The target was the HTH-type transcriptional repressor AllR from Gammaproteobacteria.

Target sequence: MTEVRRRGRPGQQEPSAQKGAQALERGIAILQYLEKSGGSSSVSDISLNLDLPLSTTFRLLKVLEGADFVYQDAQLGWWHIGLGAFNIGSAYIHNRDVLSVGGPFMRRLDV

Starting antibody Fv, numbered sequentially along each chain: VH: EVTLKESGPALVKPTQTLTLTCTFSGFSPSEEPMSFGWIRQPPGKALEWLANIYYTDKKQYNPSLKNRLTISKDTSKNQVVLTMTNMDPVDTATYYCARYYNEGYMVWGQGTMVTVSS VL: DIQMTQSPSSLSASVGDRVTITCLASEDTFNFLAWYQQKPGKAPKLLIYAAKKLDSGVPSRFSGSGSGTDYTLTISSLQPEDFATYYCQQSLDTPPTFGGGTKVEIK

Modelled complex:
Amino acid sequence: MTEVRRRGRPGQQEPSAQKGAQALERGIAILQYLEKSGGSSSVSDISLNLDLPLSTTFRLLKVLEGADFVYQDAQLGWWHIGLGAFNIGSAYIHNRDVLSVGGPFMRRLDV
Amino acid sequence: EVTLKESGPALVKPTQTLTLTCTFSGFSPSEEPMSFGWIRQPPGKALEWLANIYYTDKKQYNPSLKNRLTISKDTSKNQVVLTMTNMDPVDTATYYCARYYNEGYMVWGQGTMVTVSS
Amino acid sequence: DIQMTQSPSSLSASVGDRVTITCLASEDTFNFLAWYQQKPGKAPKLLIYAAKKLDSGVPSRFSGSGSGTDYTLTISSLQPEDFATYYCQQSLDTPPTFGGGTKVEIK
């Protein structure tokens, strides 16, 4: 079977843009998993529960760490939700109309 | 404390299917998540990874052997089972099961020698 | 696959010697690296995980060091029970891969 490799442009389009969107989705999933897990988890548990390669999970955690969204503790090496993530979430409270947003999110942040 | 013991045939003929059982004791799987791997070592040679099974039931296989290997776990019997099809004399090795933890093989069984010959 | 190269393949040493064994990875393993000891006829035993952390009950004369692609196992004062073969293993990528081993023999 011989096939011309110039068929269609999806494989020729910006592969880094497609991988960038996937990396963002996976980073968000990591943060959501940490929140579901009580705010912390090991890289192995994150990898297994999100069905991501261990190396991919670790590299994404390092990116998130660079933005203070997560941090790694020295004792167990577990990864925790960081102040950067809290600061982003807290901006929602400062800039919104209570009537337009009300409900569960307000009660969750009303600590 | 978890202990591991491999069991299975010591002699297998070429083309036969090998089934190895790893029995673990001293700990309930439900009390702590446990993941396991199988590693083999041909006589006088280095260690070769075969397969992992994780506490989530995710499975990983050595790509060079992937179509020959099946790993499973029976928590009711505290067993991990490896099946390897189409055995060949080059598969003669000591087969180990081990508990996978902290990105390493923390606890190993004593190993079982499997010889493949006519 | 991440290829692991150990050196030397064998060495001879006397009790009390400082012994170093090197493990070179074909790409950065980010300290996802373990060291095992294996005596003849026995199963491997974990010594070090996460490149530098001693497993429970491992004597303090064993230490791990290095980062990136270069890792070292050191035995600060060799004891008679330390004559064995040592293996490194990366745990970052599937498949986990082992080094070829380093046999430490009595001089």

All structures and effects on binding described here were computed predictions, not laboratory measurements.

The first design changed heavy glutamate 103 to aspartate, light phenylalanine 30 to methionine and light aspartate 93 to asparagine. The two acidic residues had hydrogen-bonded to target Ser44 and Ser55, respectively, and the phenylalanine had rested against target Phe58. The design was predicted to bind worse than the starting Fv, which remained the template for further substitutions. It could not be placed reliably on the target, perhaps because three contacts were disturbed at once.

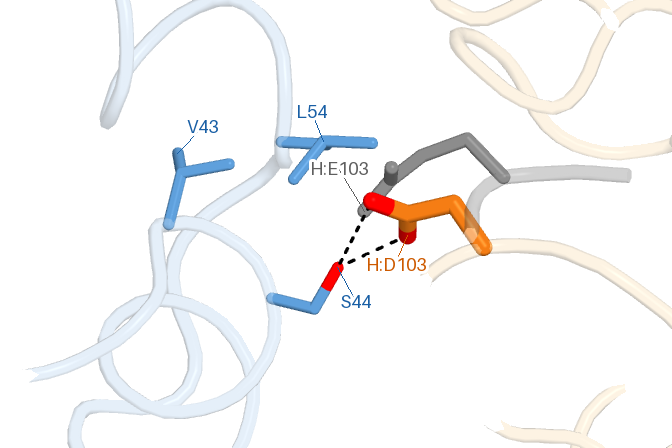
Heavy glutamate 103 (gray) to aspartate (orange), with target Val43, Ser44 and Leu54 in blue. These views use one predicted model apiece and draw its polar contacts as dashes; the text goes by what most predictions agree on, which may be fewer bonds.

Next, heavy proline 33, a CDR-H1 residue with no consistent target contact, was changed to lysine. This gave a better predicted binder, which became the template. Lys33 formed a salt bridge with target Asp45, suggesting that a long, positive side chain could use a charge that proline had no means of pairing with.

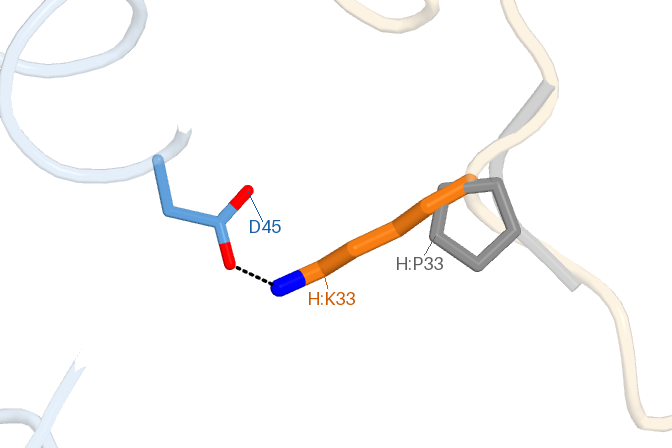
Heavy proline 33 to lysine, beside target Asp45.

The third design combined heavy threonine 56 to valine with heavy glutamate 103 to valine. Thr56 had lain against target Leu48, and Glu103 had hydrogen-bonded to target Ser44. The pair was predicted to be harmful and was dropped. Val56 kept the Leu48 contact, but Val103 only grazed target Ser44 and Leu54, so a hydrogen bond was apparently lost with little in return.

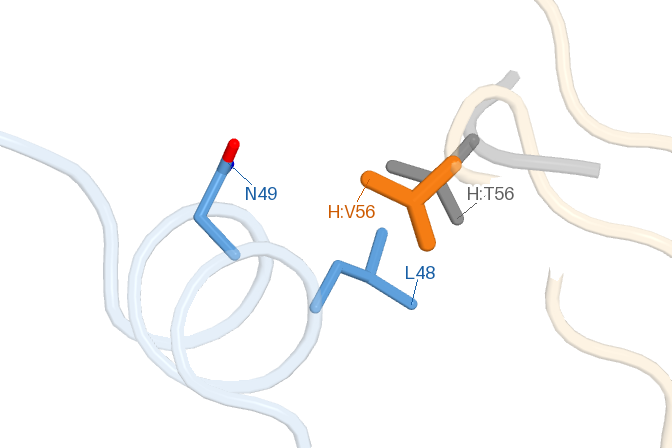
Heavy threonine 56 to valine, with target Leu48 and Asn49.

In CDR-L1, light phenylalanine 32, which sat against target Val43, Leu54 and Phe58, was changed to isoleucine. The result was a poorer predicted binder than the template. Ile32 retained only Phe58, probably because the smaller, branched side chain could not span this hydrophobic patch as the ring had.

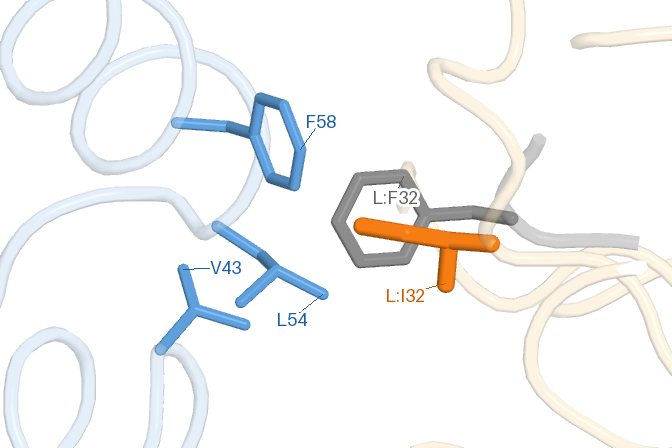
Light phenylalanine 32 to isoleucine, with target Val43, Leu54 and Phe58.

The fifth design changed heavy asparagine 102 to aspartate, light threonine 29 to isoleucine and light phenylalanine 30 to histidine. Of the old residues, only Phe30 had a regular partner, target Phe58. This design was predicted to bind better, and all three substitutions were carried forward. His30 still lay against Phe58, while Asp102 and Ile29 made no lasting contact. Elsewhere, light Lys53 gained a hydrogen bond to the backbone of target Gln75. The light chain may have settled differently, but no single substitution could be credited.

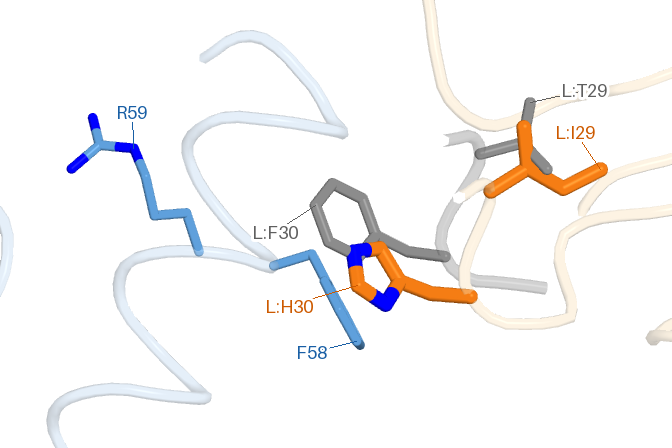
Light phenylalanine 30 to histidine and threonine 29 to isoleucine, with target Phe58 and Arg59.

Heavy threonine 56 to valine and heavy glutamate 103 to valine then returned, together with heavy tyrosine 100 to isoleucine. In this template, Thr56 only brushed target Leu48, Glu103 only brushed target Val43 and Ser44, and Tyr100 had no stable contact. The combination was predicted to be helpful and became the new template. Val56 packed against Leu48, Val103 lightly touched target Ser44 and Leu54, and Ile100 remained unengaged. Glu103 may have been cheaper to replace now that its hydrogen bond was already gone. However, both the template and position 100 differed from the third design, so the cause of the reversal was unresolved.

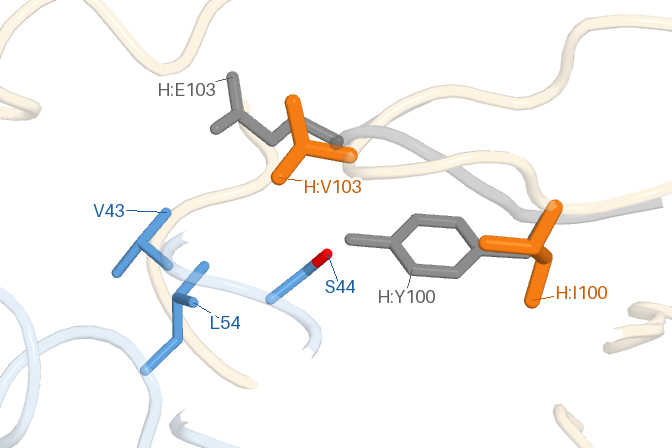
Heavy glutamate 103 to valine and tyrosine 100 to isoleucine, with target Val43, Ser44 and Leu54.

The seventh design changed heavy glycine 104 to threonine and light aspartate 93 to glutamate. Gly104 had no regular target partner, and Asp93 by now scarcely reached target Ser55. The design was a better predicted binder and replaced the template. Glu93 rested against Ser55, plausibly through its extra methylene group. Thr104 made no consistent contact, but nearby heavy Asp102, which had come to hydrogen-bond to target Ser44 through its side chain, now did so through its backbone. Either the longer reach or a reshaped CDR-H3 could have contributed.

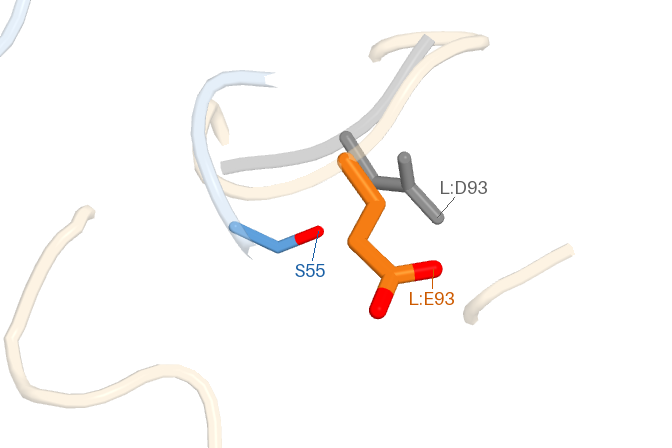
Light aspartate 93 to glutamate, beside target Ser55.

Three light substitutions followed: histidine 30 to glutamate, serine 91 to arginine and leucine 92 to lysine. His30 had contacted target Phe58, Ser91 had skimmed target Leu54, and Leu92 had lain against target Ser55. This design was predicted to bind far worse, and no dependable arrangement of the complex emerged. Three charged side chains were probably hard to accommodate around the nonpolar surface of Leu54 and Phe58.

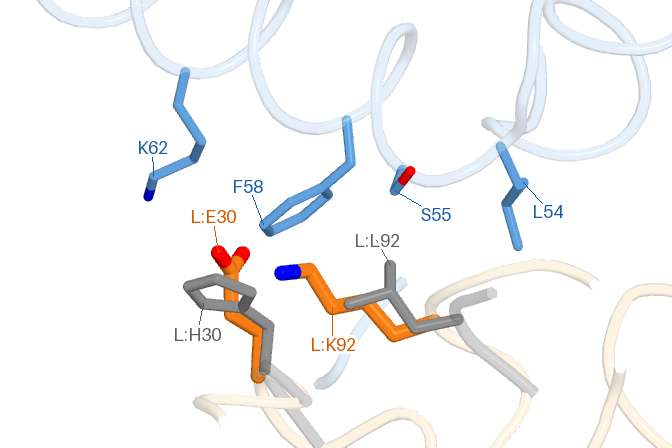
Light histidine 30 to glutamate and leucine 92 to lysine, overlaid on the template's pose, with target Leu54, Ser55, Phe58 and Lys62.

Heavy aspartate 102, whose backbone hydrogen-bonded to target Ser44, was next changed to glycine. The substitution was predicted to be harmful. Gly102 kept only a faint contact with Ser44. Although glycine has the same backbone groups, its flexibility may have let the loop drift from the shape that presented them.

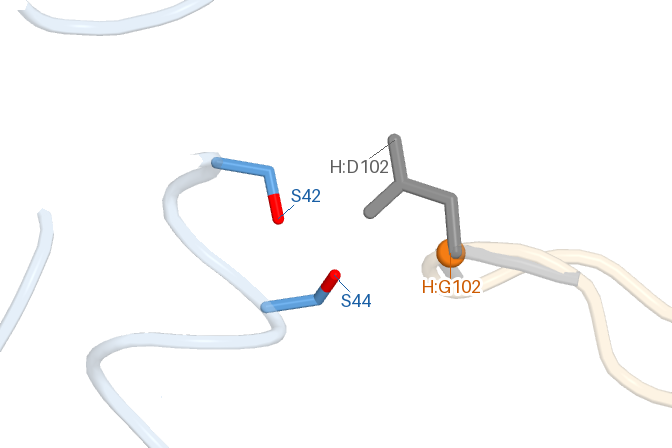
Heavy aspartate 102 to glycine, with target Ser42 and Ser44.

The tenth design changed heavy tyrosine 55 to histidine, heavy valine 103 to glutamine and light alanine 50 to phenylalanine. Tyr55 had hydrogen-bonded to target Asp45 and Asn49 while leaning on Leu48; Val103 and Ala50 had packed against target Leu54 and Leu76, respectively. It was a far poorer predicted binder. His55 lost both hydrogen bonds, Gln103 still met Leu54, and Phe50 traded Leu76 for glancing contacts with target Gln72 and Gly77. The heavy Lys33 salt bridge and heavy Asp102 backbone bond also disappeared. Histidine may have been too short to replace tyrosine, or the bulky phenylalanine may have displaced the target.

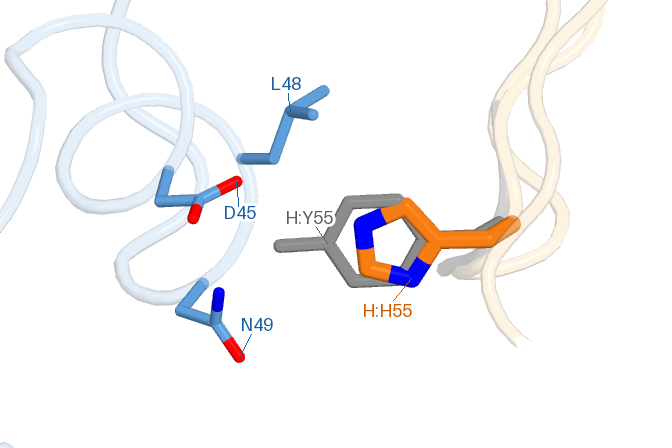
Heavy tyrosine 55 to histidine, with target Asp45, Leu48 and Asn49.

Another design combined heavy lysine 33 to arginine, heavy lysine 58 to serine and light serine 91 to isoleucine. The lysines had formed salt bridges with target Asp45 and Asp51, respectively, and Ser91 had grazed target Leu54. It was predicted to bind worse than the template. Arg33 found no stable partner despite its positive charge, Ser58 only brushed target Leu48, and Ile91 remained marginal at Leu54. Losing both salt bridges was the likeliest explanation.

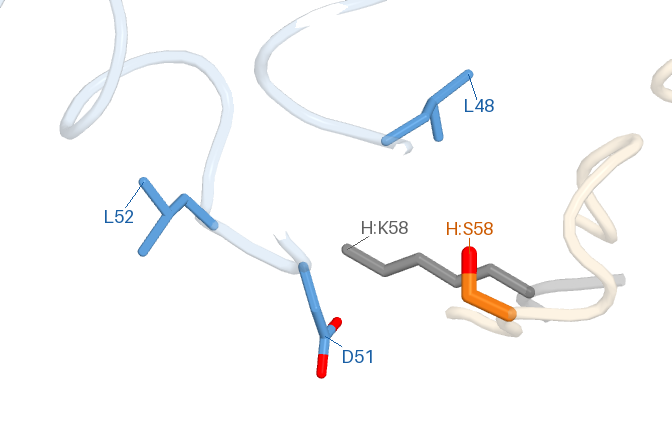
Heavy lysine 58 to serine, with target Leu48, Asp51 and Leu52.

In CDR-L2, light lysine 52, which lightly touched target Gln75, was changed to glutamine. The substitution was predicted to be harmless but offered no clear gain, so the template stood. Gln52 made fuller contact with Gln75, suggesting that extra packing on this polar loop residue was worth little.

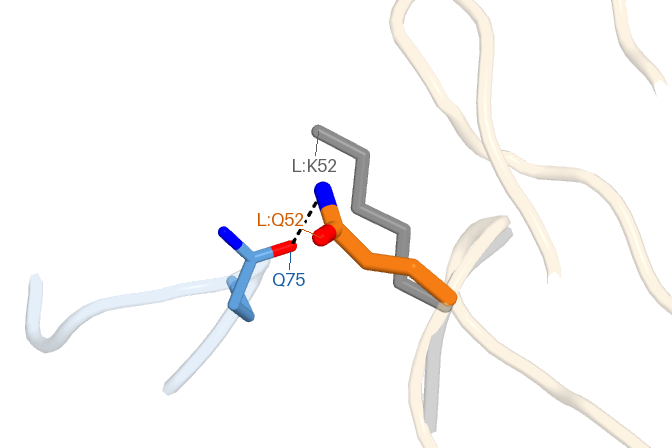
Light lysine 52 to glutamine, beside target Gln75.

The thirteenth design changed heavy lysine 33 to threonine. The lysine had both packed against target Asp45 and paired with its charge. This was a poorer predicted binder. Short, neutral Thr33 made no persistent contact, supporting the inference that the salt bridge, more than the removal of proline, explained the earlier gain.

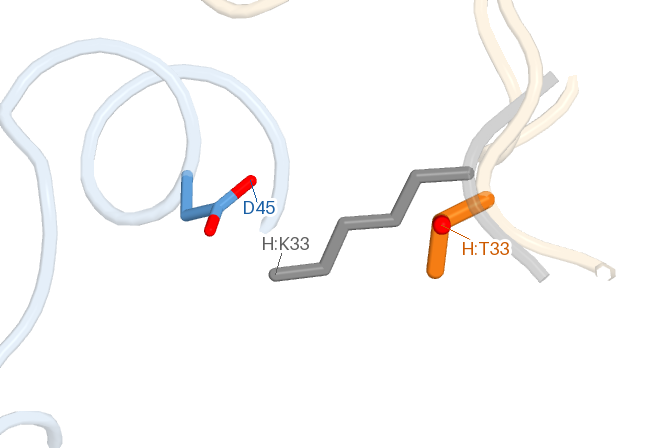
Heavy lysine 33 to threonine, beside target Asp45.

Heavy tyrosine 54 to aspartate was then paired with light lysine 52 to aspartate. Tyr54 had rested on target Leu48, and Lys52 had just reached target Gln75. Together the substitutions were predicted to be harmful. Asp54 still contacted Leu48, whereas Asp52 had no regular partner. A carboxylate probably suited the leucine less well than an aromatic ring, although the charge reversal at light 52 could also have mattered.

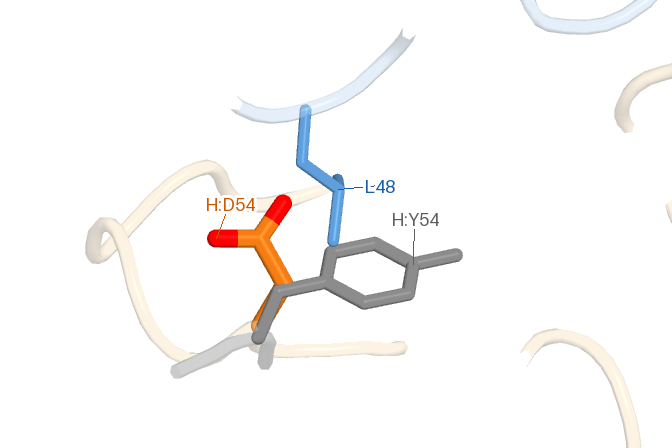
Heavy tyrosine 54 to aspartate, beside target Leu48.

In the fifteenth design, heavy lysine 33, the salt-bridge partner of target Asp45, was changed to histidine. The variant was predicted to bind worse. His33 made only slight contact with Asp45, consistent with a side chain that is shorter than lysine and mostly uncharged at neutral pH.

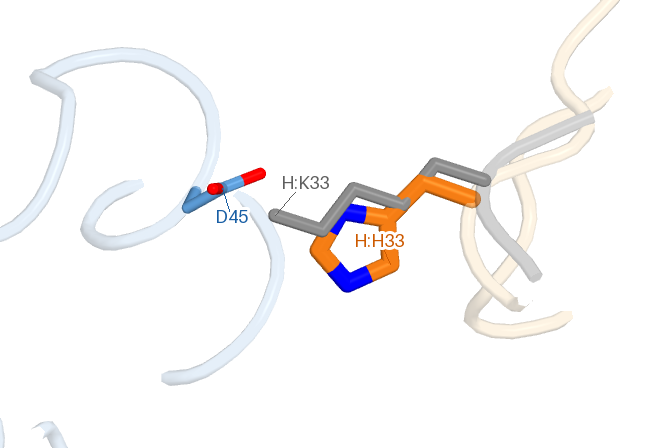
Heavy lysine 33 to histidine, beside target Asp45.

The next design changed heavy lysine 58 to arginine, light lysine 52 to valine and light leucine 92 to lysine. In that order, the old residues had formed a salt bridge with target Asp51, skimmed target Gln75 and packed against target Ser55. A far poorer predicted binder resulted, with no reliable placement on the target. Both designs containing light Lys92 fared this way, which cast suspicion on a positive charge there, although that substitution was never tested alone.

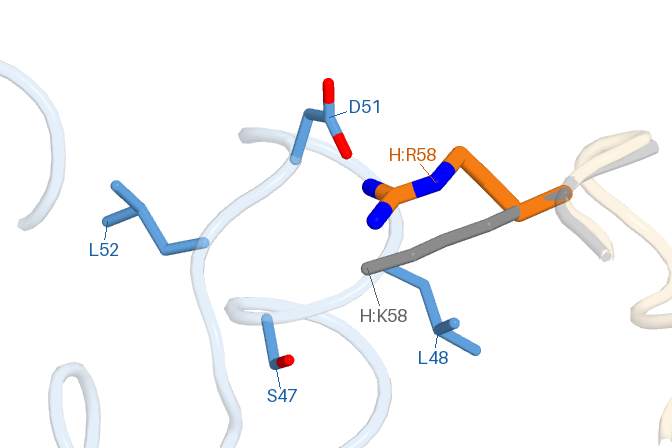
Heavy lysine 58 to arginine, overlaid on the template's pose, with target Ser47, Leu48, Asp51 and Leu52.

The seventeenth design combined heavy aspartate 102 to glycine, heavy valine 103 to threonine and light histidine 30 to aspartate. These positions had supplied the backbone bond to target Ser44 and the packing against target Leu54 and Phe58. The set was predicted to be very harmful, leaving the complex too uncertain for contacts to be assigned. Gly102 had already been unfavorable alone, and greater polarity beside the hydrophobic patch may have compounded its effect.

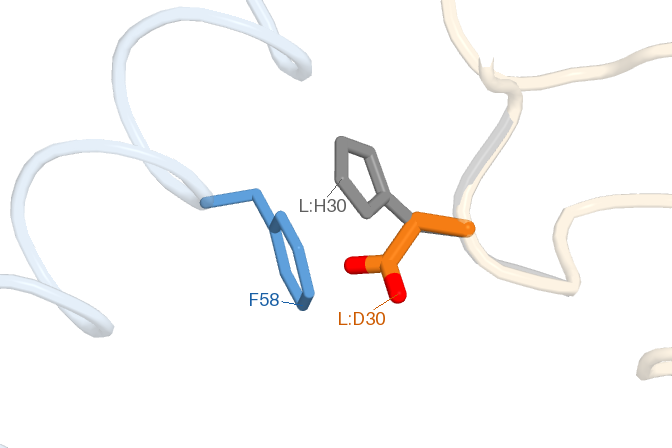
Light histidine 30 to aspartate, overlaid on the template's pose, beside target Phe58.

Heavy lysine 58 to aspartate was then combined with light lysine 53 to arginine. Lys58 had paired with target Asp51, while Lys53 had lain against target Gln75 and hydrogen-bonded to its backbone. The design was predicted to bind worse and was not kept. Arg53 bonded to the backbones of target Ala74 and Gln75, but Asp58 put a negative charge close to Asp51. Exchanging attraction for repulsion probably outweighed anything the arginine added.

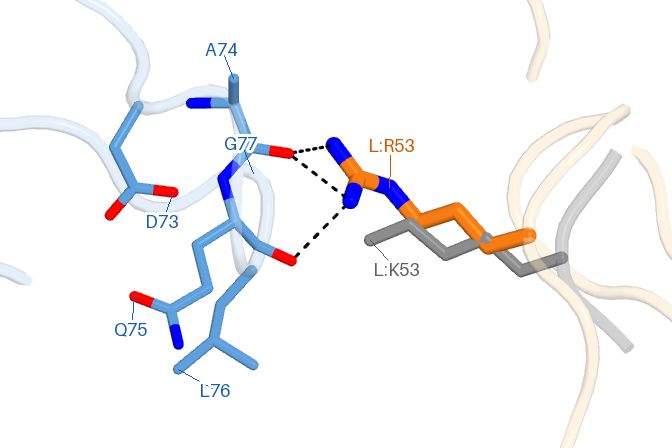
Light lysine 53 to arginine, with target Asp73, Ala74, Gln75, Leu76 and Gly77.

The seventh design was therefore the best overall, a far better predicted binder than the starting Fv, with a confidently modelled interface. It had acquired heavy Lys33, Val56, Ile100, Asp102, Val103 and Thr104, and light Ile29, His30 and Glu93.

Its sequence was: VH: EVTLKESGPALVKPTQTLTLTCTFSGFSPSEEKMSFGWIRQPPGKALEWLANIYYVDKKQYNPSLKNRLTISKDTSKNQVVLTMTNMDPVDTATYYCARIYDVTYMVWGQGTMVTVSS VL: DIQMTQSPSSLSASVGDRVTITCLASEDIHNFLAWYQQKPGKAPKLLIYAAKKLDSGVPSRFSGSGSGTDYTLTISSLQPEDFATYYCQQSLETPPTFGGGTKVEIK

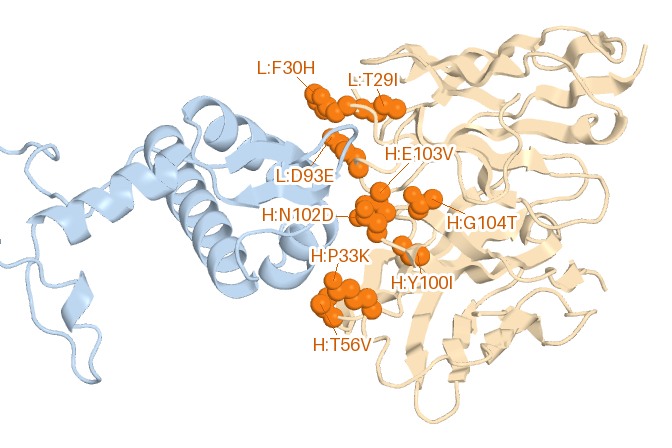
The whole final complex, with the target pale blue, the binder pale orange and side chains that differ from the start as orange spheres.

Overall, the predictions favored a heavy chain that matched both the charges and the exposed leucine between target Ser44 and Asp51. Lysines at heavy 33 and 58 paired with target Asp45 and Asp51. The evidence was clearest at 33, where lysine outperformed proline, threonine and histidine in single substitutions. Aromatic or nonpolar side chains at heavy 54, 55 and 56 covered target Leu48, with Tyr55 also hydrogen-bonding to target Asp45 and Asn49. At heavy 102, aspartate supported a backbone bond to target Ser44 that glycine did not.

On the hydrophobic patch of target Val43, Leu54 and Phe58, the predictions favored a broad aromatic side chain at light 32, accompanied by a ring at light 30 and, in the later templates, valine at heavy 103. Light Leu92 and Glu93 met target Ser55, light Asn31, Phe32 and Ala50 met target Leu76, and light Lys53 held the backbone of target Gln75, while light 52 tolerated glutamine. Single substitutions argued against shortening heavy Lys33, shrinking light Phe32 or placing glycine at heavy 102. Combined substitutions argued, less directly, against replacing heavy Tyr55, adding bulk at light 50, placing acidic residues at light 30 or heavy 54 and 58, and placing positive charges at light 91 and 92.